The target is a YdhG-like domain-containing protein from the Terrabacteria group, possibly a single domain of it. The starting design is a 124-residue nanobody for which modelling finds no reliable way of sitting on the target.

Target: MSEILKPYQTVDEYMQQLPEDTLVFMLTVRETLQKTLPQAKEKISWSMPTFWDKKNIIHFAAHKNHMGLYPGVDAIIHFAYRLKGYKTSKGAIQFKYNEKIPLDLIADIAKWCYETGNHP

Starting design: QVQLVESGGGLVQAGDSLTLSCAASGRTLILAGLGWFRQHPGKEREFVASISRYLGTTYYADSVKGRFTISRDDVKNMVYLQMNSLKPEDTAVYYCAAATGLTNVRSPESYAYWGQGTQVTVSS

Predicted complex (target, then binder):
């Protein structure tokens, strides 16, 4: 049963409140994004962990049963073929905690967002 | 909270090898990375090496690249620094440090937890 997070201003504060199994998933994704986007800064934007360099590049957030990745609508269109099998909505992609994390896909999406200037 | 304890320091001769160990305990799951810094007398701490928690990405200072190797044992919550081809200029107090993020891994300000330090002395 997830509870509402206490106020947080940093990505670290956000992560420290997560349940243990969710935390491992989220920290693995965070690490992948940091490696992929070494010039980007971490911040909280739209109440979510965010990678930013002059503009928001990509957001990600923990939900009860999945992580949401938020690369924006254009990224979802561009990666549509590789996103077959994942639940998507307006600008968002769901990655279930009980499945293997597709780290290469997540990295490719984030890199594309950064290099093309397409934003959420 | 997280506690870090270094061991393995000592006096060696130039050209020798030495392995430093760092044991992490407490709420280690929140750690994103661990690293080693060193402090020469009268100087600020300088970055030596770090390793990320989940992907195992390693970073090295230029002055130690090729001679030092950082590694991690996730089961034991241990981080090791293998120091080969030691030089007198490697003489310093070596600190284990841990961070909850991976931004600016080379900066001491990015690390929230620190060990007490272990002395390494390399004589010529």
């Amino acid at each position: 049963m997830s509870e509402i997070l206490k106020p947080y201003q940093t990505v670290d504060e956000y992560m420290q409140q997560l349940p243990e199994d969710t935390l491992v998933f989220m920290l693995t994704v965070r690490e992948t994004l940091q490696k992929t986007l070494p010039q980007a800064k971490e911040k909280i934007s739209w109440s979510m962990p965010t990678f930013w360099d002059k503009k928001n590049i990509i957001h990600f957030a923990a939900h009860k049963n999945h992580m949401g990745l938020y690369p924006g609508v254009d990224a979802i269109i561009h990666f549509a073929y590789r996103l077959k099998g994942y639940k998507t909505s307006k600008g968002a992609i769901q990655f279930k905690y009980n499945e293997k994390i597709p780290l290469d896909l997540i990295a490719d999406i984030a890199k594309w967002c950064y290099e093309t200037g397409n934003h959420p | 909270q997280v506690q870090l304890v270094e061991s393995g320091g000592g006096l060696v001769q130039a050209g020798d090898s030495l392995t430093l160990s760092c044991a992490a305990s407490g709420r280690t799951l929140i750690l994103a990375g661990l690293g080693w810094f060193r402090q020469h007398p009268g100087k600020e701490r300088e970055f030596v090496a770090s390793i990320s928690r989940y992907l195992g990405t390693t970073y090295y200072a230029d002055s130690v690249k090729g001679r030092f190797t950082i590694s991690r044992d996730d089961v034991k919550n241990m981080v090791y620094l293998q120091m080969n081809s030691l030089k007198p200029e490697d003489t310093a107090v070596y600190y284990c440090a841990a961070a909850t993020g991976l931004t600016n891994v080379r900066s001491p300000e990015s690390y929230a937890y620190w060990g007490q330090g272990t002395q390494v002395t390399v004589s010529s």

All structures and binding effects here, however plausible, are computed rather than measured. Numbering is sequential along each chain, not by an antibody scheme. Mutations are always in the binder, and each design is built on and compared with the best so far, called the reference.

## Design 1: L55M

Would L55M, in CDR2, leave predicted binding unaffected?

Result: No, it would drop. Methionine is also hydrophobic, but more flexible than leucine. Neither version docks reliably, so contacts cannot explain the loss. L55 stays.

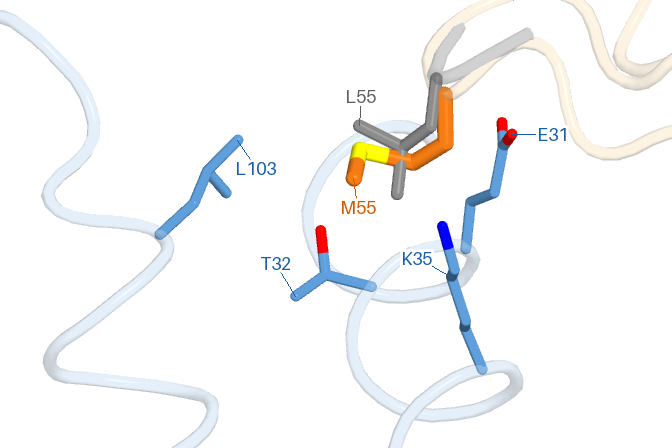
L55M near target E31, T32, K35 and L103, with the old side chain gray, the new one orange and target residues blue. Throughout, dashed lines are the polar contacts of just the one model drawn; a bond that most other predictions lack is treated as absent in the text.

## Design 2: R53E and T103D

Does combining R53E in CDR2 with T103D in CDR3 improve predicted binding?

Result: No, it declines. Both mutations make the binder more negative, but without a dependable pose neither can be singled out. Both are dropped.

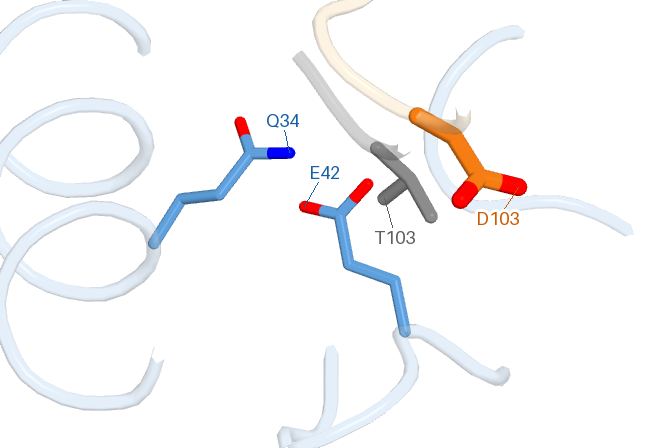
T103D near target Q34 and E42.

## Design 3: T100A and L102I

Would T100A with L102I, both in CDR3, give a better predicted binder?

Result: No, an equivalent one. Trimming threonine and shifting leucine's branch point leave the placement unresolved. The reference is unchanged.

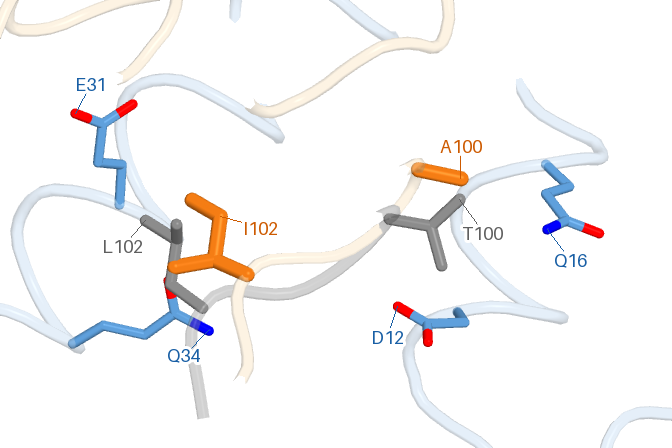
L102I and T100A near target D12, Q16, E31 and Q34.

## Design 4: S52P

Does S52P, in CDR2, weaken or strengthen predicted binding?

Result: It weakens it. Proline removes a hydroxyl and constrains the backbone, though with both poses uncertain the cause is unknown. S52 stays.

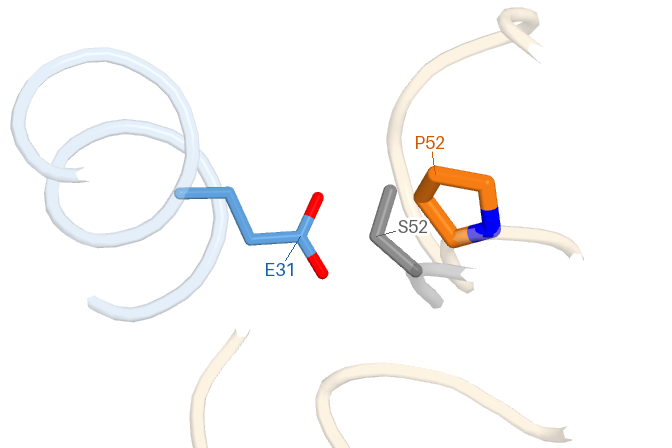
S52P near target E31.

## Design 5: G101S

Is predicted binding indifferent to G101S in CDR3?

Result: No, it rises. The binder now settles into a defined pose, with S101 hydrogen bonding to target E42. Serine adds a hydroxyl and is less flexible than glycine, and either could steady the loop. This becomes the reference.

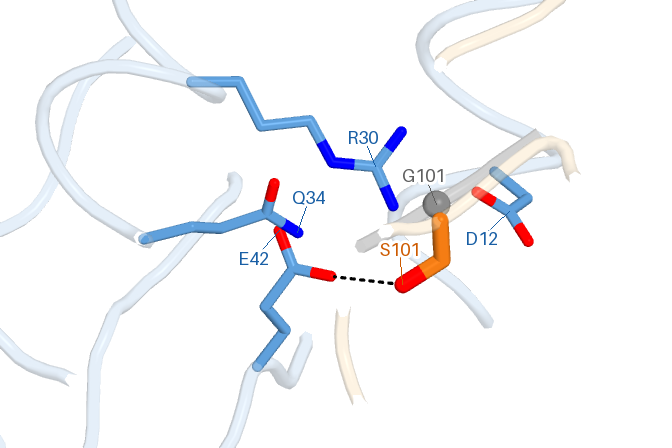
G101S near target D12, R30, Q34 and E42.

## Design 6: L29N

Compared with the reference, does L29N in CDR1 improve predicted binding?

Result: No, it declines. L29 rests against target E20, and with the smaller, polar asparagine the pose becomes uncertain. This reference may depend on that packing, and it keeps L29.

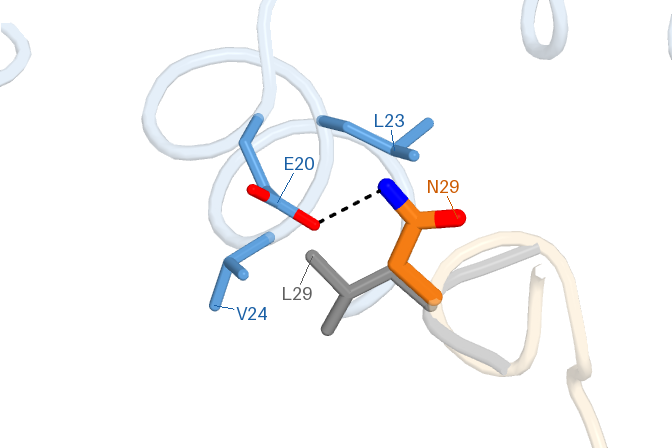
L29N near target E20, L23 and V24.

## Design 7: S52K and T100N

Would ordering S52K in CDR2 with T100N in CDR3 give a better predicted binder?

Result: No, a worse one. S52 hydrogen bonds to target E31, while T100 bonds to target D12 and makes a backbone hydrogen bond with R30. The mutant has no clear pose. Longer side chains may fit these sites poorly, but their effects cannot be separated. Both are discarded.

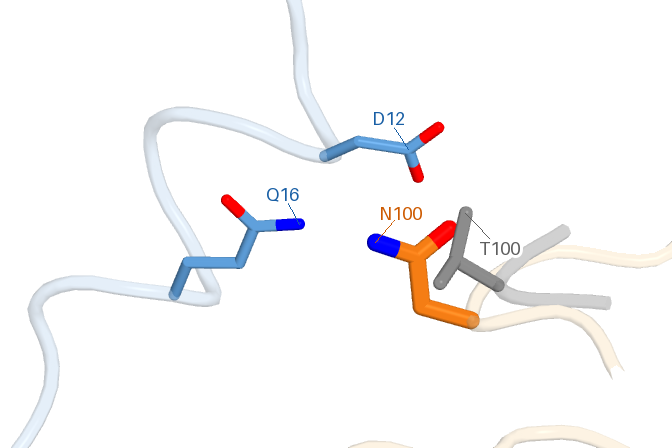
T100N near target D12 and Q16.

## Design 8: L102D

Is L102D, in CDR3, expected to weaken or strengthen binding?

Result: Weaken it. L102 lies against target E31, and aspartate leaves the binder without a settled placement. Repulsion between neighbouring carboxylates is a likely reason. The reference stands.

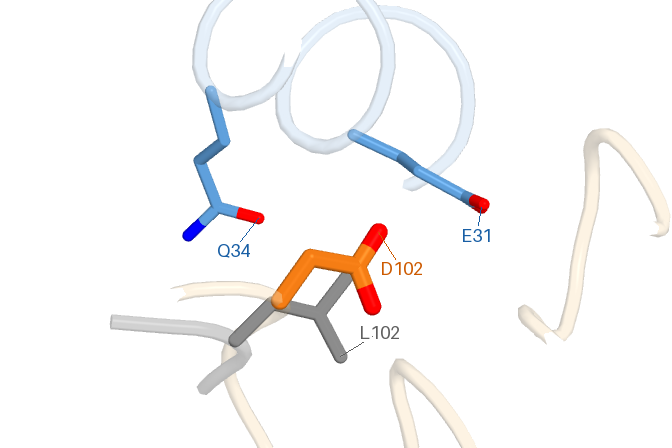
L102D near target E31 and Q34.

## Design 9: Y54F and L102T

Would Y54F in CDR2 with L102T in CDR3 leave predicted binding unaffected?

Result: No, it would rise. Like the tyrosine, F54 packs against target L27 and T28 and makes a backbone hydrogen bond with E31, but its packing shifts from V24 to E31. T102 keeps leucine's contact with E31 and adds backbone and side-chain hydrogen bonds with target Q34, which binder S101 also engages.

A nonpolar ring plausibly suits the patch around L27, and a hydroxyl suits Q34's amide, though neither mutation is tested alone. Both carry forward.

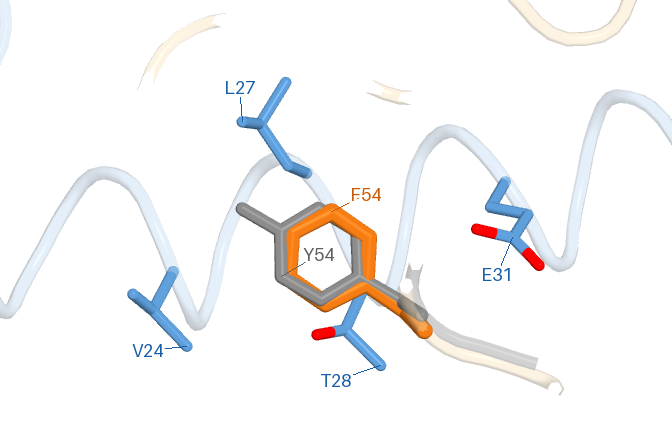
Y54F near target V24, L27, T28 and E31.

## Design 10: L29K and T102F

Does L29K in CDR1 with T102F in CDR3 improve predicted binding?

Result: No, it is on a par. K29 preserves the packing against target E20 and adds a salt bridge to it. F102 gives up threonine's hydrogen bonds and E31 contact, only grazing target Q34, while binder T103 now packs there. Gains and losses may cancel. Neither mutation is kept.

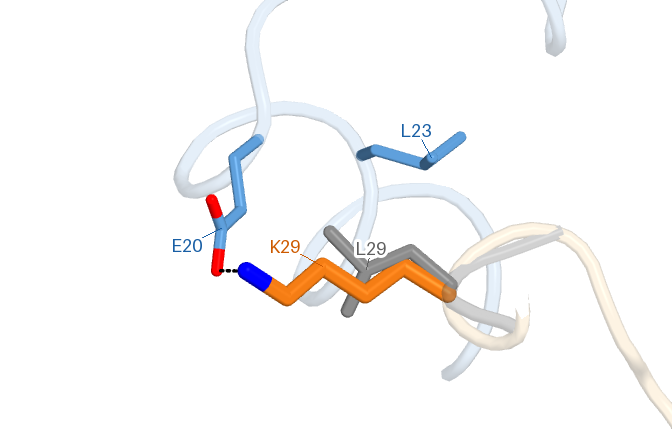
L29K near target E20 and L23.

## Design 11: R27H

Would R27H, in CDR1, give a better predicted binder?

Result: No, an equivalent one. R27 hydrogen bonds to the backbone of target Q16, whereas the shorter histidine makes no lasting contact. That bond apparently contributes little. R27 stays.

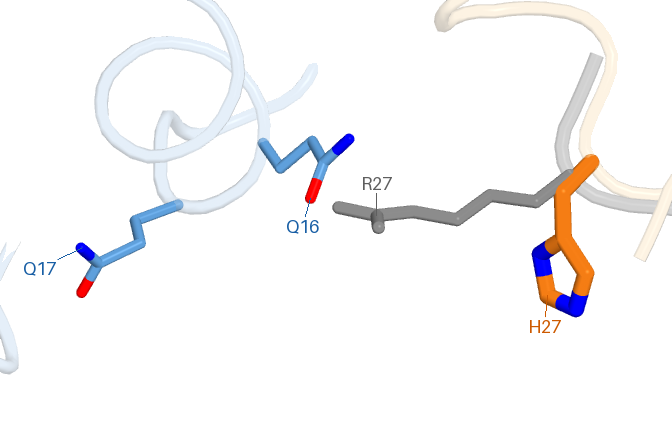
R27H near target Q16 and Q17.

## Design 12: A32I and T103R

Do A32I in CDR1 and T103R in CDR3 together weaken or strengthen predicted binding?

Result: They strengthen it greatly. A32 only brushes target E31, while I32 packs against R30 and E31. T103 grazes target Q34, while the longer R103 hydrogen bonds to the backbone of A40. Binder I30 also gains packing against target M15, Q16 and L23.

The closer fit seems to outweigh the lost hydrogen bonds from binder T100 to target R30 and from S101 to Q34. The credit belongs to the pair, and this becomes the reference.

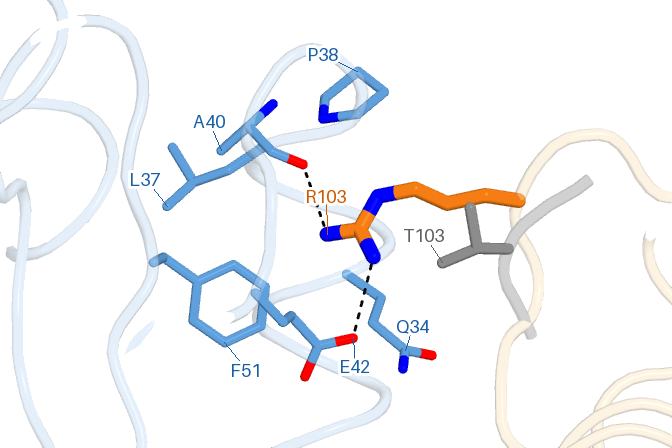
T103R near target Q34, L37, P38, A40, E42 and F51.

## Design 13: I32V

Would I32V, in CDR1, leave predicted binding unaffected?

Result: No, it would drop sharply. Valine, just one carbon smaller, packs against target L27 instead of R30 and E31. Binder I30 also loses target M15, and T100 loses its hydrogen bond and packing with D12. Isoleucine's extra reach probably helps seat both loops, so it stays.

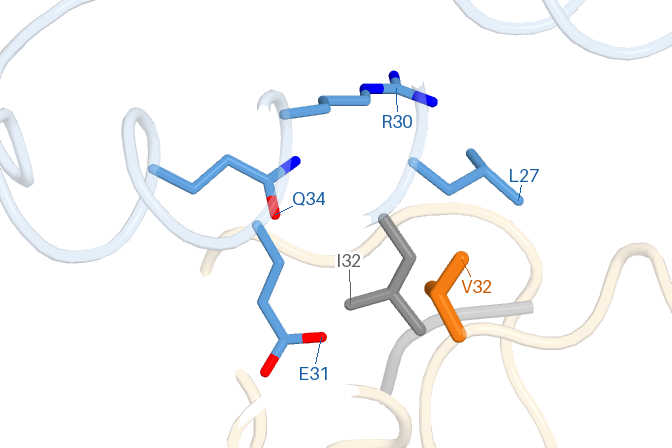
I32V near target L27, R30, E31 and Q34.

## Design 14: I30T and R53T

Does I30T in CDR1 with R53T in CDR2 improve predicted binding?

Result: No, it declines steeply. I30 nestles against target M15, Q16 and L23, while R53 scarcely meets E31. The mutant has no reliable pose. Putting a smaller, polar residue into I30's largely hydrophobic site is the likelier cause, but R53T may contribute. Both are dropped.

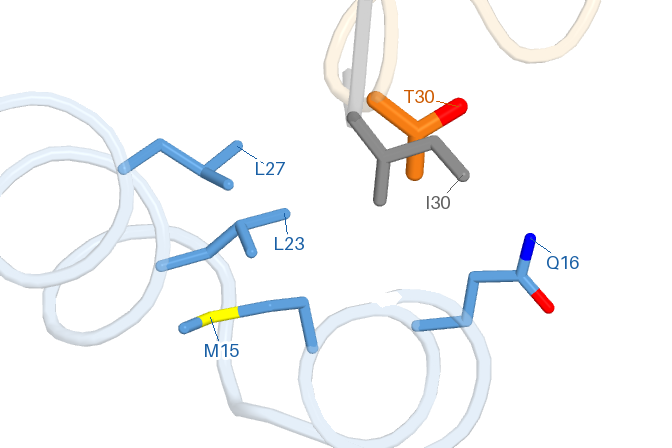
I30T near target M15, Q16, L23 and L27.

## Design 15: L29N

On the current reference, would L29N in CDR1 give a better predicted binder?

Result: Yes, a better one. Here L29 only skims target E20, L23 and L27, whereas N29 packs against L23. Binder T57 loses a hydrogen bond to target K35. The same mutation scored worse in design 6, so context matters: with I30 and I32 now packed, leucine may be dispensable and a compact residue may fit better. N29 carries forward.

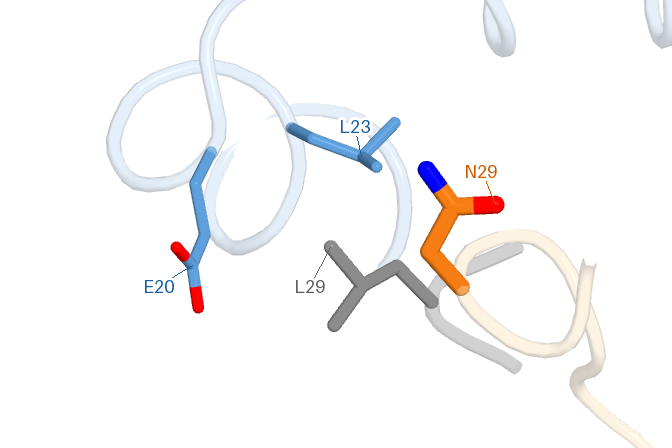
L29N near target E20 and L23.

## Design 16: N29Y and L55Q

Do N29Y in CDR1 and L55Q in CDR2 together weaken or strengthen predicted binding?

Result: They weaken it greatly. N29 sits against target L23, while L55 packs against E31 and T32 and makes a backbone hydrogen bond with E31. After mutation, no dependable pose remains. Tyrosine may crowd its site, or polar glutamine may pack less well than leucine. Neither is kept.

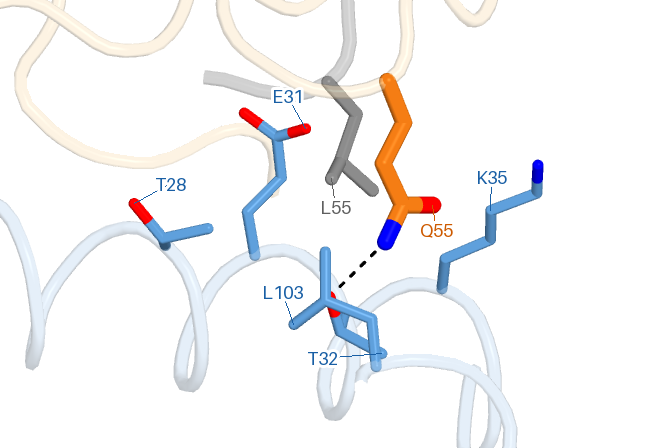
L55Q near target T28, E31, T32, K35 and L103.

## The final design

The best overall is design 15, carrying L29N, A32I, Y54F, G101S, L102T and T103R. It is predicted to bind far better than the start, with a confidently modelled interface.

Final design: QVQLVESGGGLVQAGDSLTLSCAASGRTNILIGLGWFRQHPGKEREFVASISRFLGTTYYADSVKGRFTISRDDVKNMVYLQMNSLKPEDTAVYYCAAATSTRNVRSPESYAYWGQGTQVTVSS

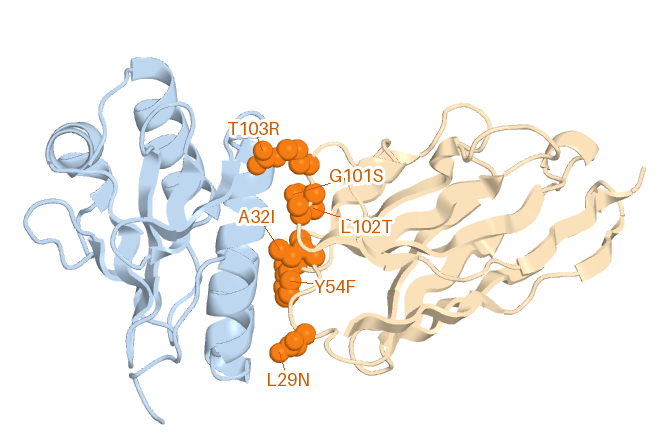
The final complex, with the target pale blue, the binder pale orange and side chains that differ from the start as orange spheres.

## What this target wants

The predictions favor hydrophobic packing on the target's helical surface, supported by hydrogen bonds. In CDR1, I30 covers target D12, M15, Q16 and L23, and I32 covers L27, R30 and E31. Once these are seated, a compact N29 suits target L23.

In CDR2, they favor aromatic F54 against target V24, L27 and T28, and aliphatic L55 against E31 and T32. Both make backbone hydrogen bonds with E31, which the hydroxyl of S52 also engages.

In CDR3, they favor small hydroxyl-bearing residues: T100 at target D12, T102 at Q34, and S101, which may help by shaping the loop. The long R103 reaches target P38 and the backbone of A40.

The predictions disfavor shortening binder I32, aspartate at 102, proline at 52 and methionine at 55. Polar replacements for I30 or L55, and a bulky ring at 29, also look risky, although these were tested only in pairs.